The target is a bacterial aldehyde-activating protein.

Target sequence: MKIDGSCHCGAITYEATVDPDTAGICHCTDCQNFSGGAFRIGVVAKEESFSLLSGSPKTYIKTAESGNQRAQVFCSDCGTHIYATSVGEGTKEFRIRTPTTNQCSQLTPKYQGWFRSAQSWVTAITAIPGREKQ

Starting minibinder sequence: GYKLKIYVNGELVLDLSEAAVAAIAAEADDEPLEDVLVTHRGLLLIVEVEIDEDGVVRAKVFDENNRELSSEEAEVRAELVGNTIYVYIYLYNQ

This is the structural model for those sequences.
């Protein structure tokens, strides 16, 4: 599936080919912290299919307690995270933040990981009082 | 890489491609191999999957409150066949 996307301010633009069956949710506490939301959503593209069309994203290297490293790639102007990937040699896969794609509505999550770390209200979100007009 | 299939009481509830399995592991720093939510008839189960360097697969099943199910509540089996991990969960009180 071909996709294209951008950061919020438009400085970063890109295109890729993704596998929609890899669209998924991660509830881990790092994903909550990185997003400022309840979880992160991503979809996988192979590195060779990813093309940066404009801009120069910044990279943050997160090191886990295990010593494993992940590159977190984001727009330095607006803070929008674009993808995460491996550090070092070998074939890379980009886990693209689905909300930054123009095809986000076609990339419904297929699975949920790390649900044990999920905020307890996530399964009851429709019970939270809404506002009819804003 | 591995594929993952999870069955509850003989019903297929989760079927992940190699790419999806790898994506979950990468987000979780590869420990455990997988930690996935499944649903069966309104029940939420957390399935933790590990594989050792000898290719032995183990699975644990937790309720939505992170309590591991006892041997009196469920039987859990896991195996690797080719590149596919199979997890079979048998709930005794449905």
């Amino acid at each position: 599936m071909k996709i294209d996307g951008s950061c919020h301010c438009g400085a970063i633009t890109y295109e890729a080919t993704v596998d929609p069956d890899t669209a998924g949710i991660c509830h881990c506490t790092d994903c909550q912290n990185f997003s400022g939301g309840a979880f992160r959503i991503g979809v996988v593209a192979k590195e060779e299919s990813f093309s940066l069309l404009s801009g120069s994203p910044k990279t943050y290297i997160k090191t886990a307690e295990s010593g494993n490293q992940r590159a977190q790639v984001f727009c330095s102007d607006c803070g929008t995270h674009i993808y995460a990937t491996s550090v070092g040699e070998g074939t890379k896969e980009f886990r693209i933040r689905t909300p930054t794609t123009n095809q986000c509505s076609q990339l419904t999550p297929k699975y949920q990981g790390w649900f044990r770390s999920a905020q307890s209200w996530v399964t009851a979100i429709t019970a939270i009082p809404g506002r009819e007009k804003q | 890489g591995y594929k993952l299939k999870i069955y509850v009481n003989g019903e297929l509830v989760l079927d992940l491609s190699e790419a999806a399995v790898a994506a979950i592991a990468a987000e979780a720093d590869d420990e455990p191999l997988e930690d996935v939510l499944v649903t069966h008839r309104g029940l939420l189960l957390i399935v933790e999957v590990e594989i050792d360097e000898d290719g032995v697969v183990r699975a644990k099943v937790f309720d939505e409150n992170n309590r591991e199910l006892s041997s009196e509540e469920a039987e859990v089996r896991a195996e690797l066949v080719g590149n596919t991990i199979y997890v079979y969960i048998y709930l005794y009180n449905q």

All structures and outcomes described here are computational predictions, and none has been confirmed by experiment.

Round 1 tests Leu33Glu, at a binder loop position where leucine makes no consistent contact with the target. The variant is predicted to bind better and becomes the parent sequence. Glu33 only grazes target Trp114, but binder Ile24 gains packing and a backbone hydrogen bond with that tryptophan, while binder Asp35 loses its salt bridge to target Arg116. The benefit is probably indirect, with a charged side chain suiting this loop better than a hydrophobic one.

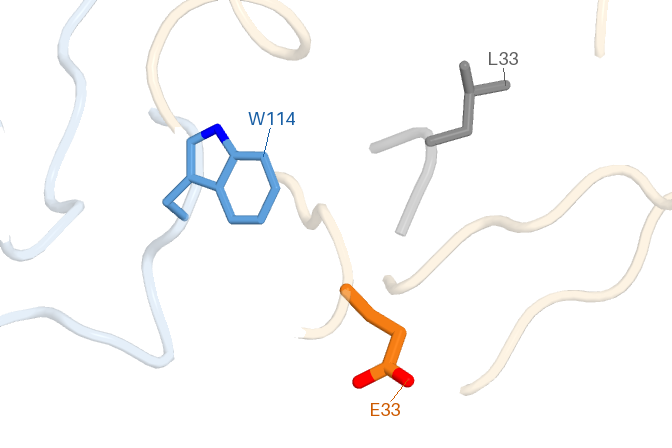
Leu33Glu near target Trp114, with the old binder superimposed on the new pose, the old side chain in gray, the new one in orange and the target in blue. Only one of the repeated predictions is pictured each time, with dashes for its possible hydrogen bonds; the description keeps to bonds found in a majority of the models.

Round 2 introduces Glu27Gly in the binder's first helix, where glutamate lies against target Cys26, Cys31 and Arg95 and forms salt bridges with target Arg40, Arg95 and Arg97. This binder is predicted to underperform the parent sequence and is discarded. The pose shifts, and Gly27 makes only a backbone hydrogen bond to target Arg70. The arginine cluster likely needs a carboxylate partner, and glycine may also loosen the helix.

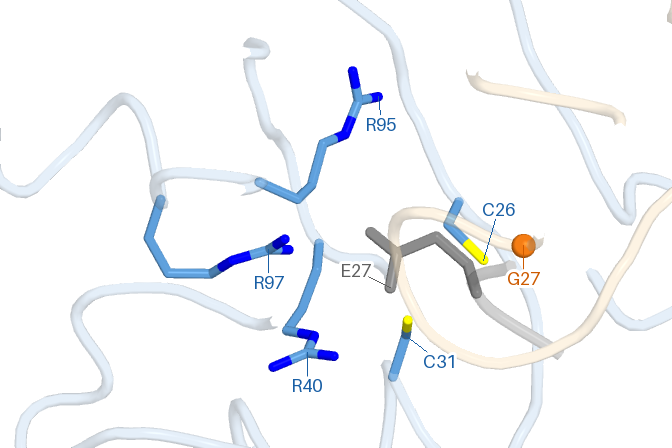
Glu27Gly with target Cys26, Cys31, Arg40, Arg95 and Arg97.

Round 3 makes Ala23Val in the same helix, where alanine rests against target Arg95. Relative to the parent sequence, predicted binding deteriorates, so alanine stays. Val23 touches target Val44 as well as Arg95, while binder Ala20 and Glu27 lose contact with target Thr22 and Cys31, respectively. The branched side chain may disturb how the helix sits.

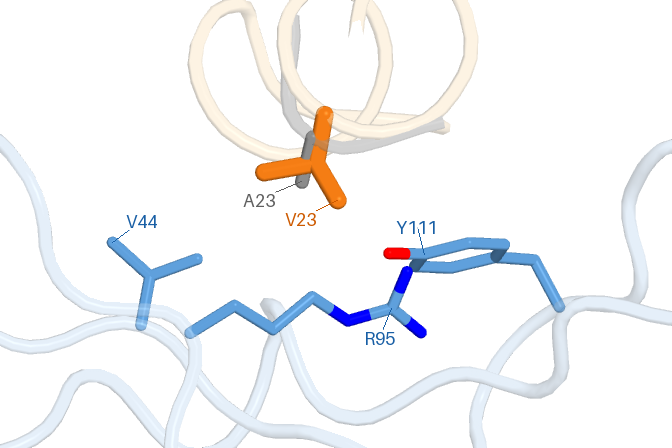
Ala23Val with target Val44, Arg95 and Tyr111.

Round 4 tests Ala28Val in the following loop, where alanine contacts target Cys28 and Trp114. The variant is predicted to bind worse and is dropped. Valine keeps only the tryptophan contact, and binder Ile24 loses its backbone hydrogen bond to the same residue. Although polar contacts form elsewhere, this spot appears to suit a smaller side chain.

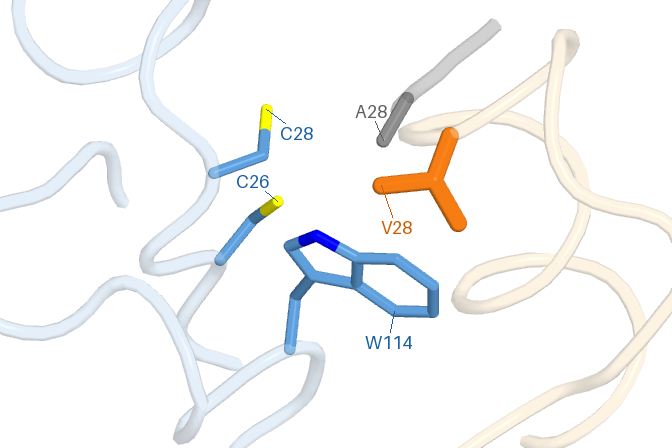
Ala28Val with target Cys26, Cys28 and Trp114.

Round 5 introduces Glu64Val in another binder loop, where glutamate has no regular target partner. This binder is predicted to outbind the parent sequence and replaces it. Val64 meets target Thr123, binder Asp35 gains contact with target Phe115, and binder Asn66 adds a hydrogen bond to target Arg116. A nonpolar side chain may help this edge of the interface settle.

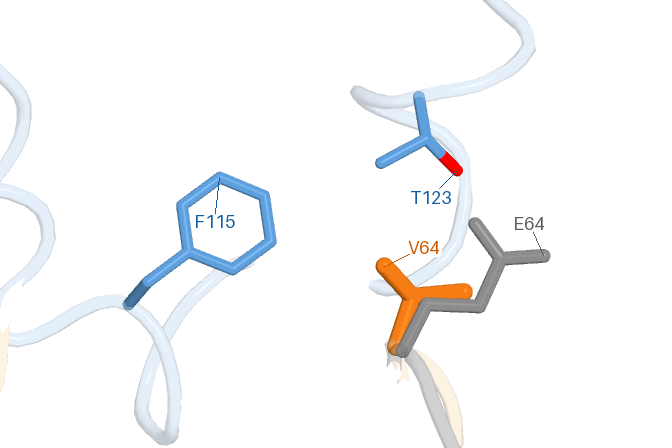
Glu64Val with target Phe115 and Thr123.

Round 6 combines Ala25Gln+Asp35Asn. Binder Ala25, in the first helix, just brushes target Trp114; Asp35, in the third strand, lies along target Trp114, Phe115 and Arg116 and hydrogen-bonds to their backbone. Predicted binding improves, and both changes enter the parent sequence. Gln25 remains peripheral, while Asn35 keeps the main-chain pairing with target Trp114 and the bonds to the backbone of Phe115 and Arg116. Such similar contacts do not explain the gain, and neither change can be credited alone.

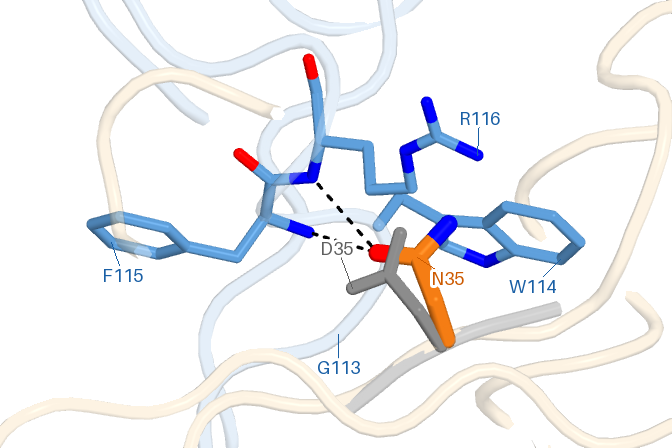
Asp35Asn with target Gly113, Trp114, Phe115 and Arg116.

Round 7 tests Glu34Val, at a loop glutamate that leans on target Trp114. The variant is predicted to bind far worse and is dropped. Val34 makes no lasting target contact, binder Ala26 loses its backbone hydrogen bond to target Arg70, and binder Ala28 parts from target Cys28. Valine may be too short to reach the tryptophan, and its branching may reshape the loop.

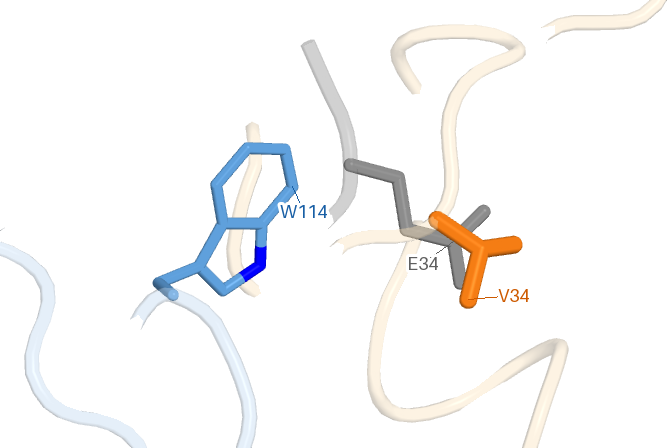
Glu34Val with target Trp114.

Round 8 combines Asp30Arg+Asn35Gln. In the loop, binder Asp30 forms a salt bridge with target Lys62, touches Ala64 and bonds to the backbone of Glu65, though it lies near the like charges of target Asp30 and Glu65. Binder Asn35 holds the target backbone from Trp114 to Arg116. This binder is predicted to fall far short of the parent sequence, and neither change is kept. Arg30 turns to target Thr29 and Trp114, and Gln35 lacks the bonds to the backbone of target Phe115 and Arg116. Either change could be responsible.

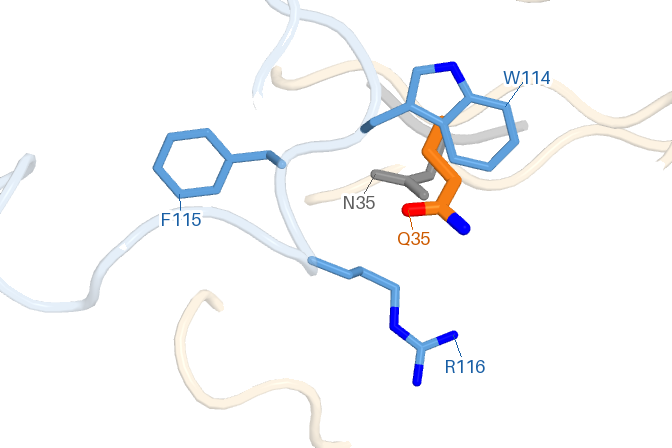
Asn35Gln with target Trp114, Phe115 and Arg116.

Round 9 makes Ser17Asn, at a loop serine in marginal contact with target Thr22. Predicted binding is essentially unchanged, and serine is retained. Asn17 hydrogen-bonds to target Asp19, while binder Asp29 loses its bond to target Asn68. A new hydrogen bond at the rim probably adds little because it competes with water.

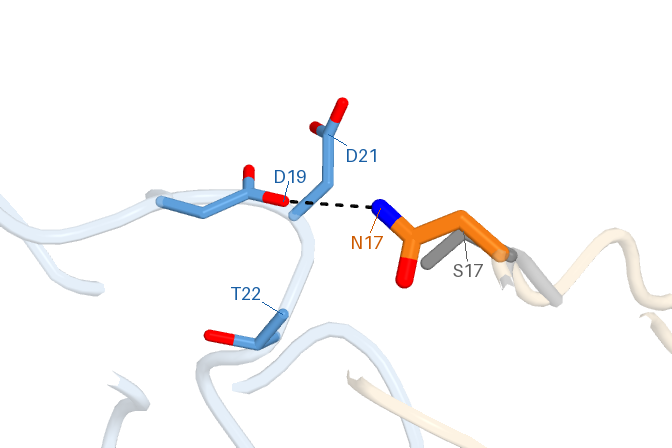
Ser17Asn with target Asp19, Asp21 and Thr22.

Round 10 tests Ile24Arg in the first helix, where isoleucine sits against target Tyr111 and Trp114 and makes a backbone hydrogen bond to the latter. The variant is predicted to bind far worse and is dropped. No reliable pose emerges, so its contacts cannot be described. A long, charged side chain is presumably a poor substitute for compact hydrophobic packing against these rings.

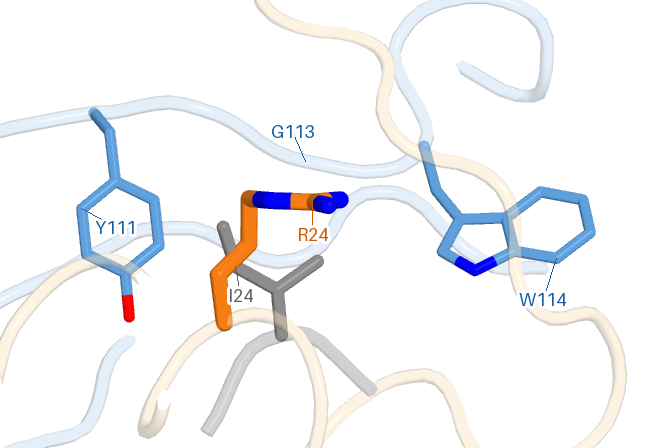
Ile24Arg with target Tyr111, Gly113 and Trp114.

Round 11 combines Asp30Arg+Phe62Tyr, altering the loop aspartate paired with target Lys62 and a fifth-strand phenylalanine that rests on target Arg116. This binder is predicted to underperform the parent sequence by a wide margin and is discarded. Arg30 exchanges its former partners for target Thr29 and Asp30, and Tyr62 adds a hydrogen bond to target Arg116. Losing the lysine pairing may outweigh these gains, but this round cannot separate the changes.

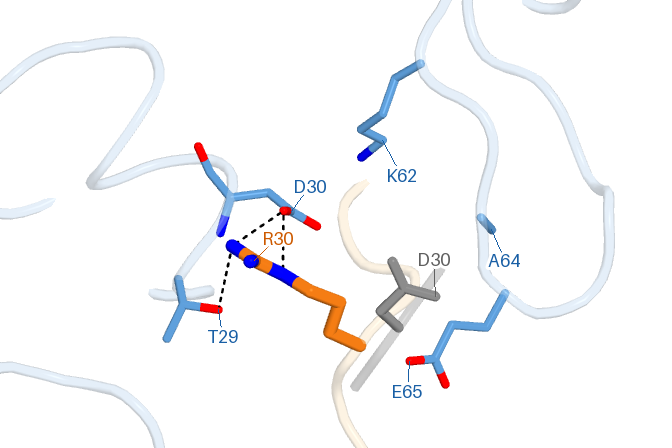
Asp30Arg with target Thr29, Asp30, Lys62, Ala64 and Glu65.

Round 12 makes Asn35Gln alone, at the strand asparagine bonded to the backbone of target Trp114, Phe115 and Arg116. Predicted binding deteriorates sharply, so asparagine stays. Gln35 preserves the packing and the main-chain pairing with target Trp114, but loses the hydrogen bonds to Phe115 and Arg116. The extra methylene likely carries the amide out of position, a defect sufficient to account for a large predicted loss in round 8 too.

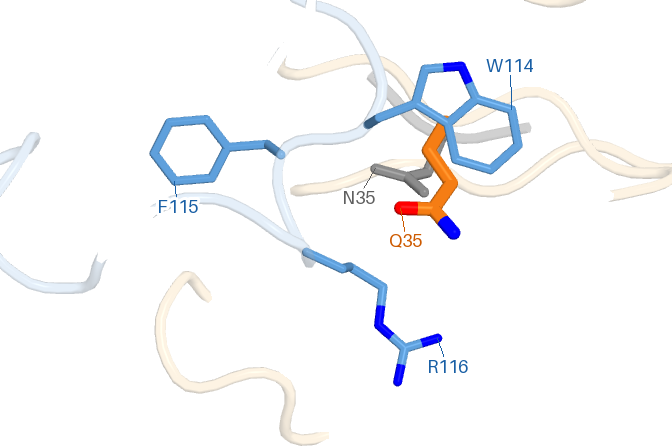
Asn35Gln beside target Trp114, Phe115 and Arg116.

Round 13 tests Glu33Phe, at the loop glutamate that only skims target Trp114. The variant is predicted to bind far worse and is dropped. Phe33 finds no stable partner, and binder Asp30 loses its contacts with target Lys62 and Ala64. Since both leucine and phenylalanine trail glutamate, a hydrophobic residue here may favor a less suitable loop conformation.

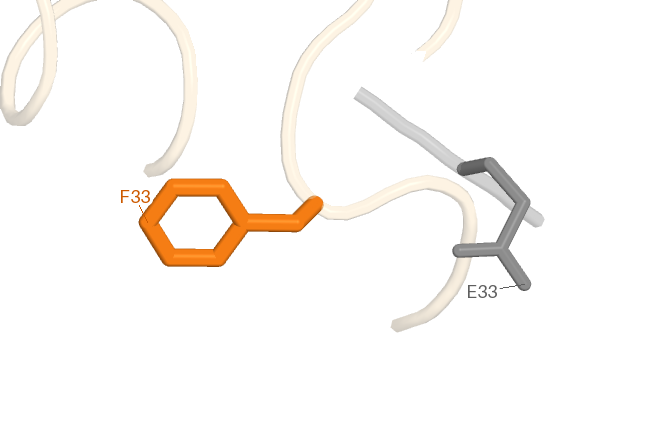
Glu33Phe, with the old binder superimposed on the new pose and no target residue near enough to show.

Round 14 introduces Asp29Leu in the same loop, where aspartate touches target Ala64 and hydrogen-bonds to target Asn68. This binder is predicted to roughly match the parent sequence and is not adopted. Leu29 spreads across target Ala64, Asn68, Gln69 and Arg70. Broader packing apparently offsets the lost hydrogen bond.

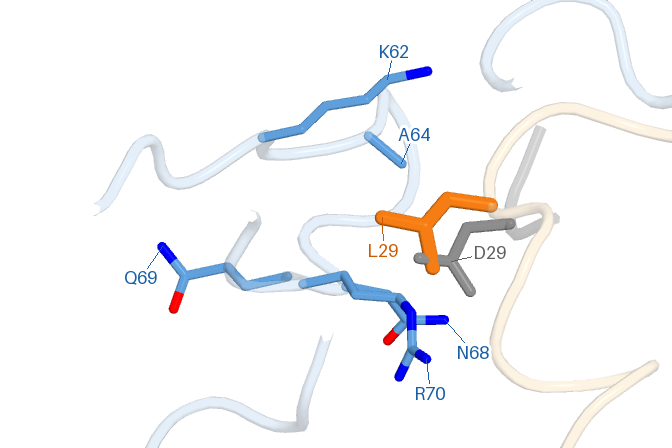
Asp29Leu with target Lys62, Ala64, Asn68, Gln69 and Arg70.

Round 15 makes Asp30Arg alone, replacing the loop aspartate that engages target Lys62, Ala64 and the Glu65 backbone. Predicted binding deteriorates greatly, and the change is rejected. Arg30 forms a salt bridge with target Asp30 and lies against Glu65, but gives up the original interactions. Those seem to be worth more than relief from the nearby like charges, consistent with rounds 8 and 11.

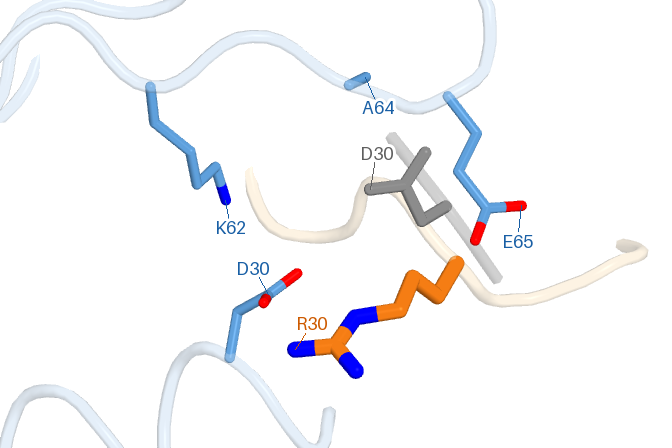
Asp30Arg with target Asp30, Lys62, Ala64 and Glu65.

Round 16 combines Glu34Val+Phe62Tyr, at binder residues that contact target Trp114 and Arg116, respectively. The variant is predicted to bind far worse and is dropped. Tyr62 stays against the arginine, while Val34 leaves the tryptophan and neighboring contacts rearrange much as in round 7. Glu34Val is probably enough to explain the result, leaving the effect of Phe62Tyr unresolved.

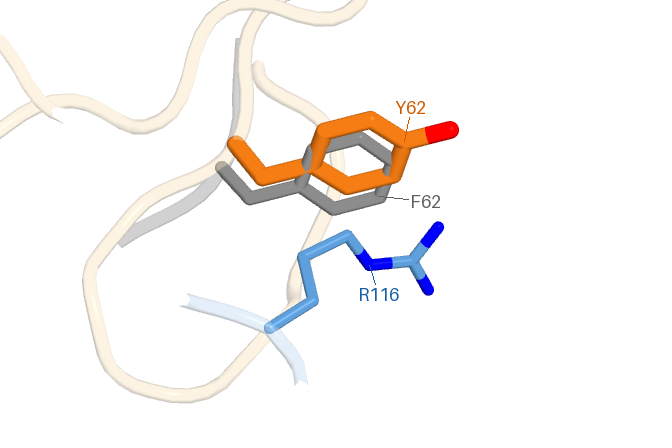
Phe62Tyr with target Arg116.

Round 17 introduces Ile46Tyr in the fourth strand, where isoleucine nestles against target Phe115 and Arg116. This binder is predicted to fall far below the parent sequence and is discarded. Its placement on the target is too uncertain to assign contacts. The larger ring may crowd the interface or disturb the binder's own sheet.

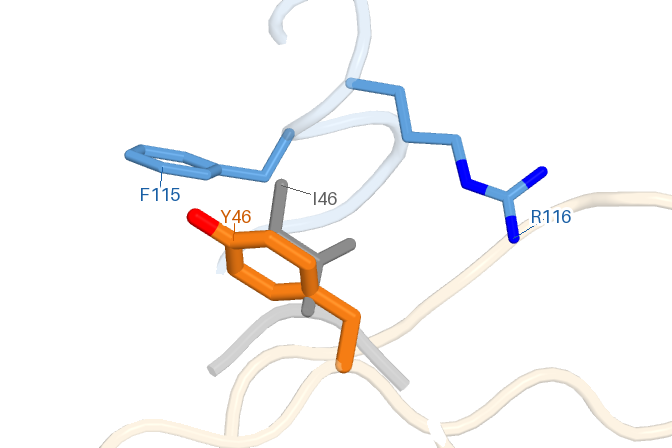
Ile46Tyr with target Phe115 and Arg116.

Round 18 makes Asn35Lys, at the third-strand asparagine that follows the target backbone from Trp114 to Arg116. Predicted binding deteriorates severely, and asparagine is retained. No dependable model of the complex results. Lysine is long and its side chain cannot accept hydrogen bonds, so it probably cannot engage this backbone as aspartate and asparagine do.

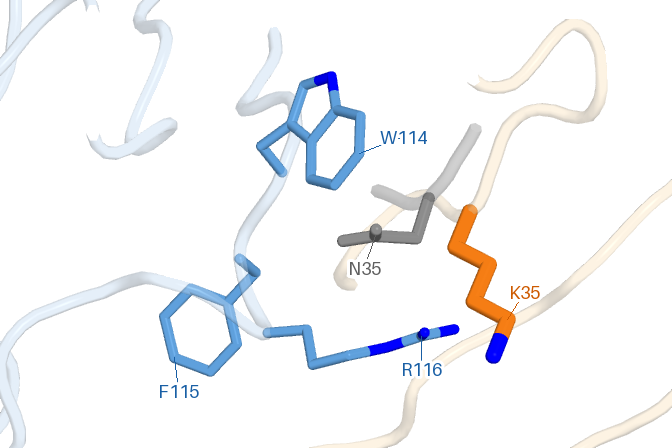
Asn35Lys with target Trp114, Phe115 and Arg116.

The best design overall carries Ala25Gln+Leu33Glu+Asp35Asn+Glu64Val. It is predicted to bind far better than the starting design, and its interface is modelled with confidence.

Final sequence: GYKLKIYVNGELVLDLSEAAVAAIQAEADDEPEENVLVTHRGLLLIVEVEIDEDGVVRAKVFDVNNRELSSEEAEVRAELVGNTIYVYIYLYNQ

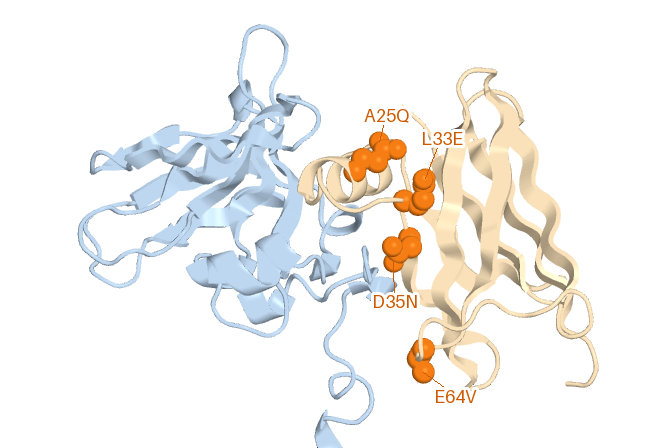
The whole final complex, with the target in pale blue, the binder in pale orange and the side chains that differ from the start as orange spheres.

The predictions favor a binder built around the target segment from Tyr111 to Arg116. Binder Leu16, Ala20 and Ile24 cover target Tyr111, while binder Ile24, Ala28, Glu31 and Glu34 surround target Trp114. The main chains of binder Asn35 and Leu37 pair with those of target Trp114 and Gln112. Binder Leu37 and Ile46 meet target Phe115, and binder Ile46, Glu48, Phe62 and Asn66 gather around target Arg116. Among the positions tested, 24 and 46 favor an aliphatic side chain such as isoleucine, 34 favors glutamate over valine, and 35 favors a short hydrogen-bond acceptor.

Beside this segment, the predictions favor acidic residues facing the target's basic ones: binder Glu27 against target Arg70, Arg95 and Arg97, and binder Asp30 against target Lys62. Alanine is preferred at binder positions 23 and 28. Glutamate at 33 and valine at 64 are also favored, although neither is a principal contact in the final model, and positions 17 and 29 tolerate the substitutions tried.

The predictions argue against removing or reversing the charge at binder positions 27 and 30, respectively, placing valine at 23, 28 or 34, lengthening the side chain at 35, or putting arginine at 24, tyrosine at 46 or a hydrophobic residue at 33.